User: Which surface does this antibody Fv cover on the S4 RNA-binding domain of tyrosine--tRNA ligase from Nitrobacter winogradskyi?

Target: AGVLALFVKAGLVASNGEARRQIKGGGLRVNDVAVADDKMVLTPDHLTPEGVIKLSMGKKRHVLLRPA

Starting Fv: VH: EVQLEESGPELVRPGTSVKISCKASGYTFTDYRIGWVKQRPGHGFEWIGDIIIGLGFVTNNEKFRGKAILTADTSSSTAYMQLSSLTSEDSAVYFCARRDDDTGALDYWGQGTSVTVSS VL: DIVLTQAAFSNPVTLGASASISCRSSKSLSYGDSPPRLYWYLQKPGQSPQLLIYQASNRFSGAPDRFSGSGSGTDFTLRISRVEAEDVGVYYCAQANEFPTTFGGGTKLEIK

A model of the two together, with the target as the first chain:
Amino acid sequence: AGVLALFVKAGLVASNGEARRQIKGGGLRVNDVAVADDKMVLTPDHLTPEGVIKLSMGKKRHVLLRPA
Amino acid sequence: EVQLEESGPELVRPGTSVKISCKASGYTFTDYRIGWVKQRPGHGFEWIGDIIIGLGFVTNNEKFRGKAILTADTSSSTAYMQLSSLTSEDSAVYFCARRDDDTGALDYWGQGTSVTVSS
Amino acid sequence: DIVLTQAAFSNPVTLGASASISCRSSKSLSYGDSPPRLYWYLQKPGQSPQLLIYQASNRFSGAPDRFSGSGSGTDFTLRISRVEAEDVGVYYCAQANEFPTTFGGGTKLEIK
């Protein structure tokens, strides 16, 4: 899944445009690592040992994604 | 016409599990999230979690992690919520609702499923 | 978690009068120039909730035009002009600015 779509569908940003702006400013993180490339694709390798992917916008907004 | 049809009322015993279904029609199932919400008198509404059907992910209210498991079957356009280890605190009306990614709103709601846990 | 506070009851209103329902958020719902992620739902007796207003001020398709929403930051208001008997029910605000998404406690509209 592309990083832009994932942040939108997870409800952390309202649009792909907002996601790009946040990436440019260093505001989006996957598993606490800043997203640098708006073409990043998340894979099963991004799952932590707890079976989640943590998405963050800024310091206060977080969501945990679990495979369905 | 967008419709979400939930399964019927459940009367169950403590310590058991129940699985509620939510059949969607009138739109492309994989284009939207399905959220689940609990309503009890005196406690208002509590968000349980969303399933992101097209991407195969769930976001949970951590309060309900371990209590509620969200799944979906795209071939039948049906979302499911399984509640486990039932106690009297789980007696409630449970709604499924479609979440629009663009607005963030729960725009169409199922009719609600009453779960009563009694000994 | 963001707490949304609503009074449990509105003042009773006569048919045809206007009513206002307030929702106060424990944290600002402002985020850049994006609309606030604040929503209004009506639950009529015996029914599931129905969406009236999304993103603070946008009326959902099919909601009567006598419903309008306003507000920003921490203070939000739903206004109902020309209240009708079918408007009886409980009005909830909800936010999706931060997870977990949360609901206000609801305000019951009463007709006198």

Advisor: It covers the target's helix around Leu6 and Lys9, the following loop, and the stretch from Arg61 to the terminal Ala68. Numbering is sequential along each chain. All structures and binding changes here come from a model's predictions, not from measurement. Each mutant is compared with the template, the best design so far.

User: What happens with heavy glycine 56 to tryptophan plus heavy phenylalanine 57 to leucine?

Advisor: The pair is predicted to be harmless, and the template stays. Trp56 keeps the backbone hydrogen bond to target Ala68 and adds packing there. Phe57 lies against target Leu6, Ile53, Leu65, Arg66 and Pro67, whereas leucine reaches only Leu65. Gain and loss may cancel.

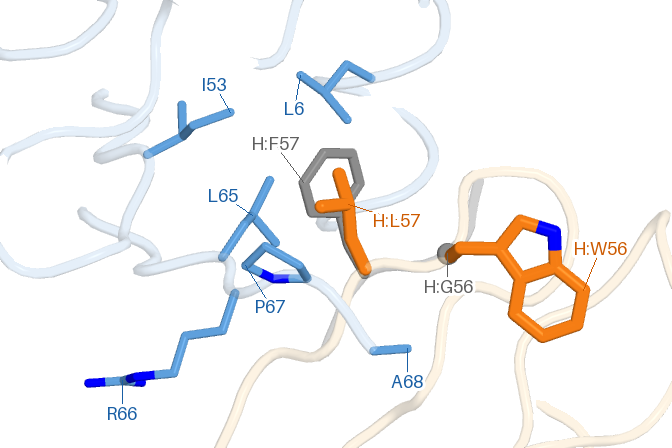
Heavy glycine 56 to tryptophan and phenylalanine 57 to leucine near target Leu65 and Ala68, with old side chains gray, new ones orange and target residues blue. The close-ups each come from a single predicted structure, whose polar contacts are dashed; the description keeps to bonds found in a majority of the models.

User: And heavy leucine 55 to threonine?

Advisor: It ranks worse. Leu55, in CDR-H2, rests on target Ala1, Leu6 and Lys9, and the mutant has no reliable placement. Threonine is probably too short and polar for that patch.

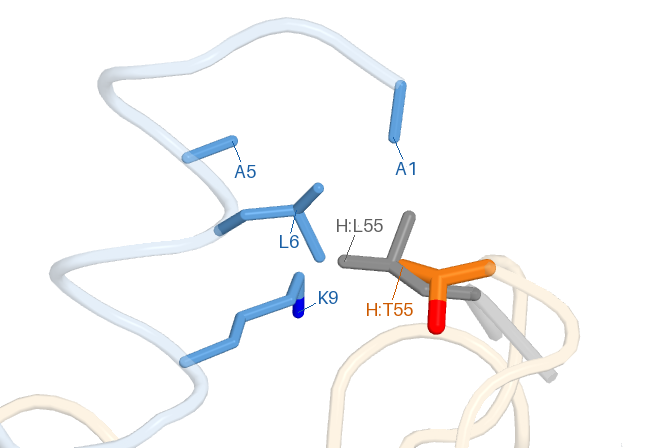
Heavy leucine 55 to threonine beside target Ala1, Leu6 and Lys9.

User: What about heavy leucine 55 to serine, heavy aspartate 101 to threonine and light tyrosine 31 to tryptophan?

Advisor: This is a poorer predicted binder, with an uncertain pose. It gives up Leu55's packing, Asp101's salt bridge to target Lys9 and the Tyr31 hydroxyl, in a side chain that hydrogen-bonds to target Gln22. Any of these could matter.

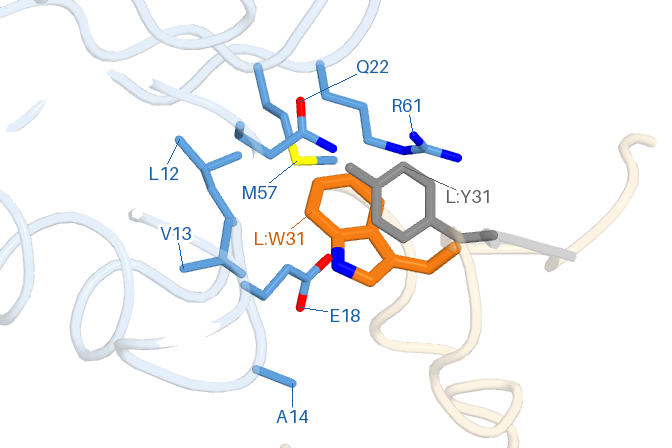
Light tyrosine 31 to tryptophan, overlaid on the template's pose near target Gln22 and Met57.

User: Heavy phenylalanine 57 to valine, with light serine 34 to threonine and light glutamate 98 to lysine?

Advisor: By the model, it is less likely to bind, and its position is unresolved. Valine may underfill Phe57's site, while lysine puts positive charge where Glu98 meets target Arg61. Ser34 only grazes target Glu18 in the template. The effects cannot be separated.

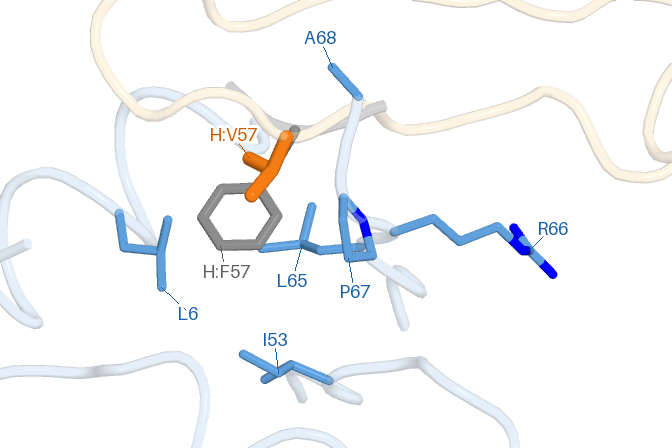
Heavy phenylalanine 57 to valine near target Leu6, Ile53 and Leu65.

User: How do heavy arginine 33 to tyrosine and heavy valine 58 to threonine fare?

Advisor: Together they are predicted to be harmful. In the template, Arg33 hydrogen-bonds to the backbone of target Lys9, and Val58 pairs with target Arg66's backbone while touching Ala68. With no dependable mutant pose, either substitution could be responsible.

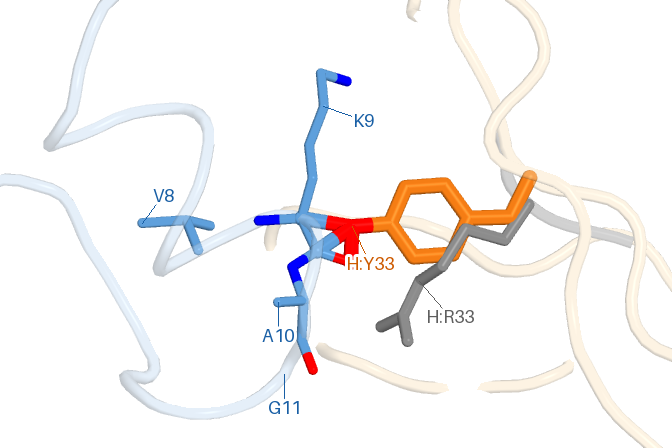
Heavy arginine 33 to tyrosine near target Lys9 and Ala10.

User: Take heavy phenylalanine 57 to tyrosine, light arginine 37 to tyrosine and light asparagine 97 to aspartate.

Advisor: That mutant ranks worse and cannot be placed confidently. Tyrosine keeps a ring at heavy 57, but Arg37's hydrogen bonds to the backbone of target Gly11 and Val13 may be hard to replace. Asn97 binds target Arg61 through its backbone, which aspartate could also do.

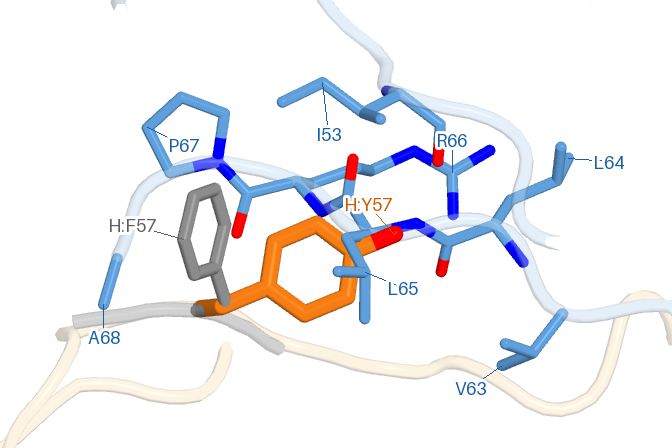
Heavy phenylalanine 57 to tyrosine, overlaid on the template's pose near target Ile53, Leu65 and Pro67.

User: What does heavy valine 58 to tryptophan do?

Advisor: It gives a better predicted binder, which becomes the template. Trp58 retains valine's contacts, adds packing on target Arg66 and hydrogen-bonds to the backbone of Pro67. The broad indole seems to suit this chain end. Elsewhere, heavy Thr59 and light Tyr31 gain hydrogen bonds to the target backbone, while light Arg37 loses its bond to Gly11.

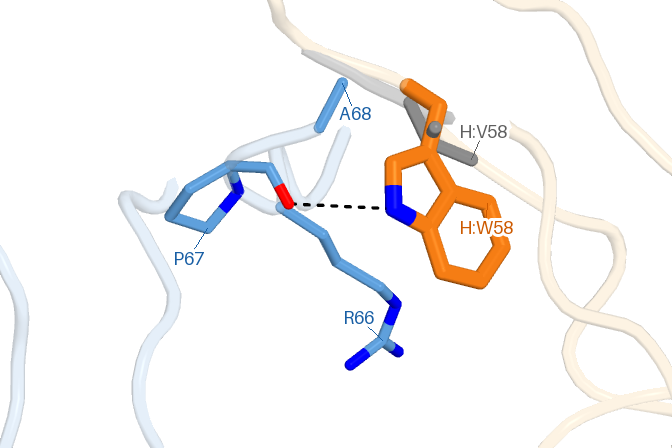
Heavy valine 58 to tryptophan beside target Arg66, Pro67 and Ala68.

User: And heavy phenylalanine 57 to glutamine?

Advisor: It ranks far worse, with no trustworthy pose. A polar amide probably sits poorly among target Leu6, Ile53 and Leu65, where the ring supplies nonpolar surface.

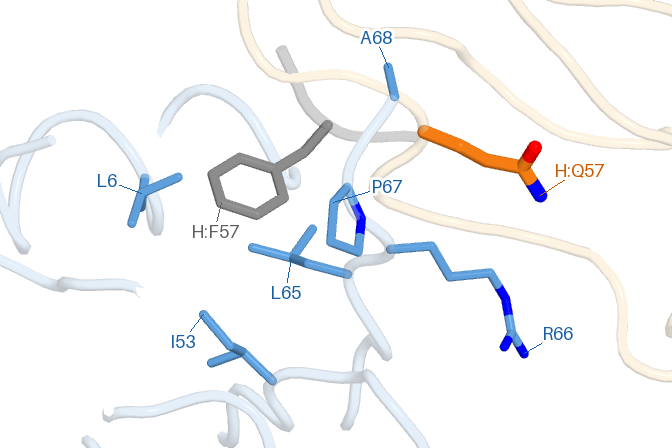
Heavy phenylalanine 57 to glutamine, overlaid on the template's pose near target Leu6, Ile53 and Leu65.

User: What about heavy threonine 59 to isoleucine with light tyrosine 31 to phenylalanine?

Advisor: The pair is predicted to be helpful and is carried forward. Ile59 trades a hydrogen bond to target Leu64's backbone for packing on Leu65, keeping Val63. Phe31 loses tyrosine's bonds to the target's Gly11 and Val13 and just brushes Leu12 and Arg61. Nonpolar packing at heavy 59 may explain the gain, though neither substitution is tested alone.

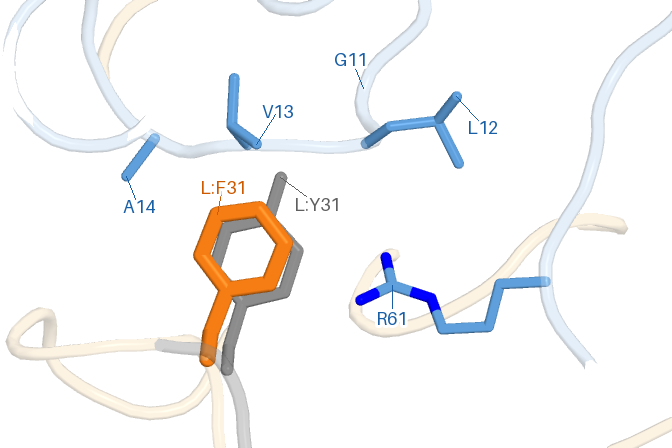
Light tyrosine 31 to phenylalanine near target Gly11, Val13 and Arg61.

User: Heavy glycine 56 to lysine, heavy aspartate 101 to glycine and light phenylalanine 31 to tyrosine?

Advisor: This is a much poorer predicted binder. Lys56 keeps the backbone bond to target Ala68, and Tyr31 leans on target Met57 and Arg61. Gly101, however, loses the salt bridge to target Lys9, and heavy Arg33 stops packing there too. That loosened grip is a plausible cause, but is not isolated.

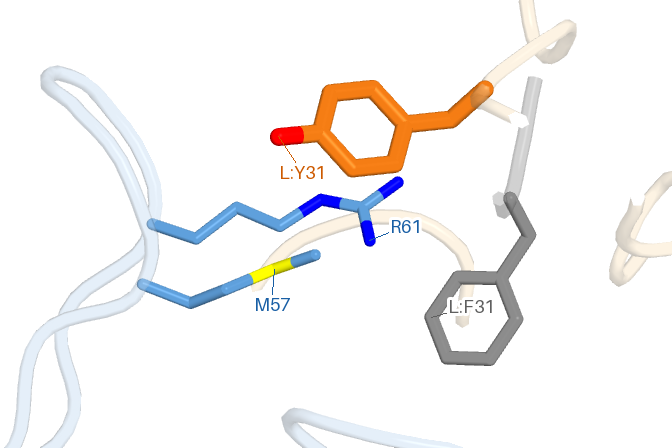
Light phenylalanine 31 to tyrosine near target Met57 and Arg61, with the template overlaid on the mutant's pose.

User: How does heavy arginine 33 to lysine do?

Advisor: It ranks better and becomes the template. Lysine keeps the charge and the hydrogen bond to target Lys9's backbone but drops arginine's packing there. The contacts do not explain the gain.

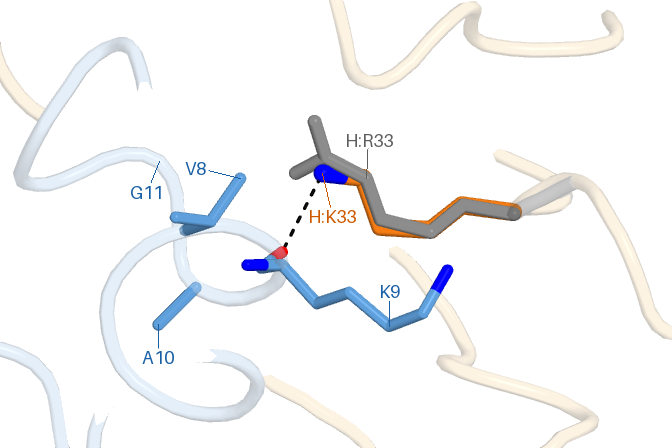
Heavy arginine 33 to lysine near target Lys9 and Ala10.

User: And heavy phenylalanine 57 to tyrosine, light phenylalanine 60 to tyrosine and light phenylalanine 99 to valine?

Advisor: The model finds this mutant more likely to bind, so all three are kept. Tyr57 preserves the ring's contacts and adds target Arg66, which Phe57 no longer touches in the template. Val99 keeps target Val63 but loses Ala10, and light 60 has no stable contact either way. Credit cannot be assigned, but tyrosine is evidently tolerated at heavy 57 here.

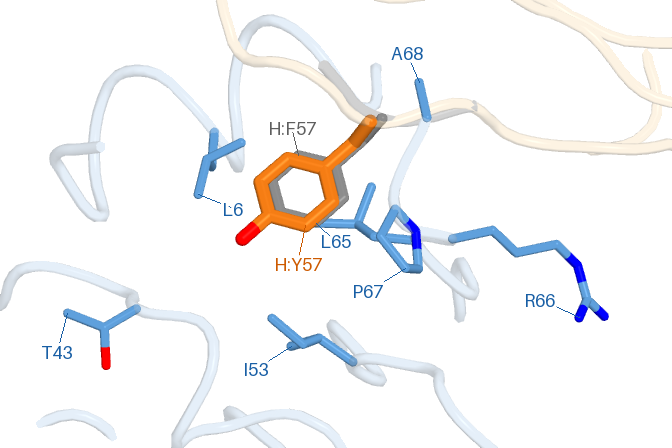
Heavy phenylalanine 57 to tyrosine near target Leu6, Leu65 and Arg66.

User: What about light phenylalanine 31 to asparagine?

Advisor: That is predicted to be harmful. In this template Phe31 lies against target Val13, Ala14 and Arg61, whereas asparagine makes no lasting contact, probably being too small and polar. Heavy Asp31 and Asp101 also lose some contact with target Lys9.

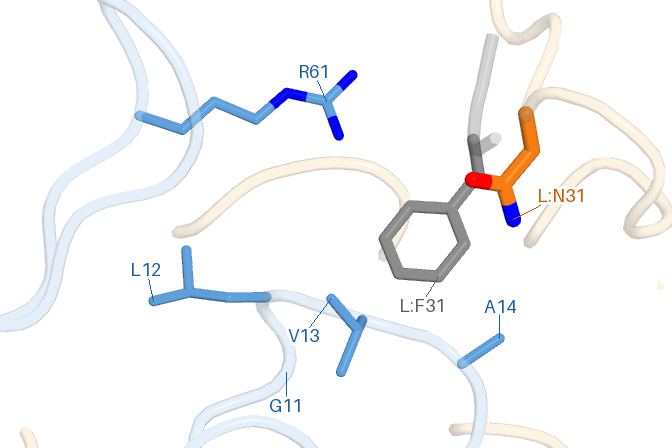
Light phenylalanine 31 to asparagine near target Val13, Ala14 and Arg61.

User: Heavy isoleucine 52 to leucine, heavy leucine 55 to phenylalanine and light phenylalanine 31 to leucine?

Advisor: It ranks about level, so the template stays. Leu52 still touches target Lys9, and Phe55 adds target Ala5 to leucine's contacts. Leu31 keeps only target Arg61, and light Val99 leaves Val63. These shifts may offset one another.

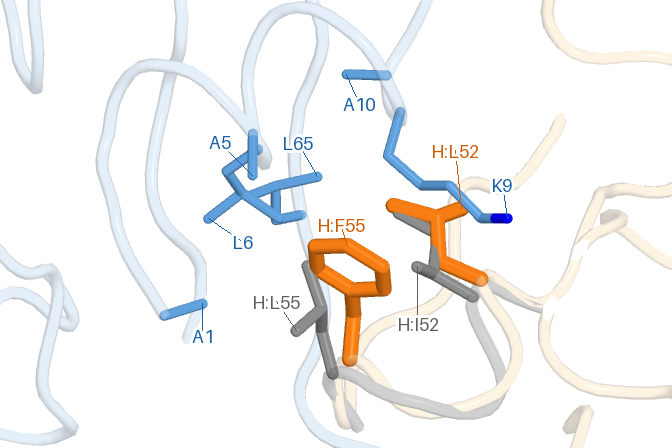
Heavy isoleucine 52 to leucine and leucine 55 to phenylalanine near target Ala5, Leu6 and Lys9.

User: And heavy glycine 56 to serine?

Advisor: It is predicted to be harmless but is not adopted. The bond to target Ala68 persists, as expected for a backbone contact, and heavy Leu55 gains contact with target Ala5.

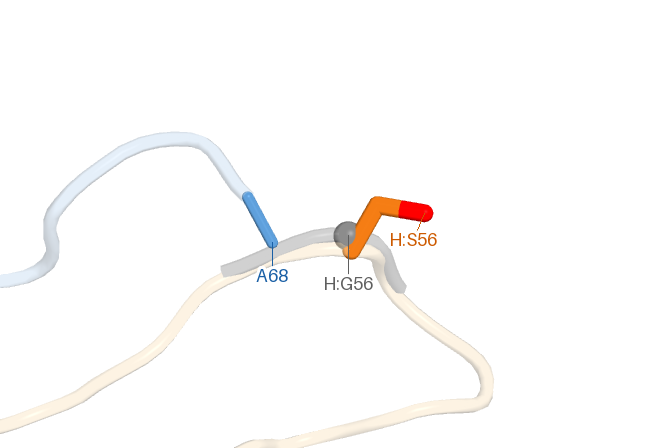
Heavy glycine 56 to serine beside target Ala68.

User: Which design is best overall?

Advisor: The current template, a far better predicted binder than the start, with a confidently modelled interface. It carries heavy Lys33, Tyr57, Trp58 and Ile59, and light Phe31, Tyr60 and Val99.

Its sequence: VH: EVQLEESGPELVRPGTSVKISCKASGYTFTDYKIGWVKQRPGHGFEWIGDIIIGLGYWINNEKFRGKAILTADTSSSTAYMQLSSLTSEDSAVYFCARRDDDTGALDYWGQGTSVTVSS VL: DIVLTQAAFSNPVTLGASASISCRSSKSLSFGDSPPRLYWYLQKPGQSPQLLIYQASNRYSGAPDRFSGSGSGTDFTLRISRVEAEDVGVYYCAQANEVPTTFGGGTKLEIK

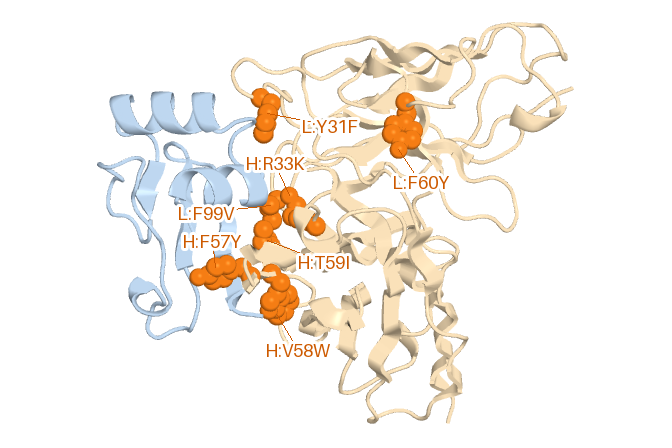
The whole final complex, with the target pale blue, the binder pale orange and side chains that differ from the start as orange spheres.

User: What does this target want from a binder?

Advisor: The predictions favor a largely hydrophobic CDR-H2: leucine or phenylalanine at heavy 55 against the helix, an aromatic ring at 57, tryptophan at 58 along the target's tail, and probably isoleucine at 59. Heavy 56 contributes mainly through its backbone. Around target Lys9, they favor lysine at heavy 33 and, less certainly, keeping heavy Asp101's salt bridge. Phenylalanine at light 31 suits the Val13 loop. They disfavor small polar side chains at heavy 55 and light 31, and especially glutamine at heavy 57.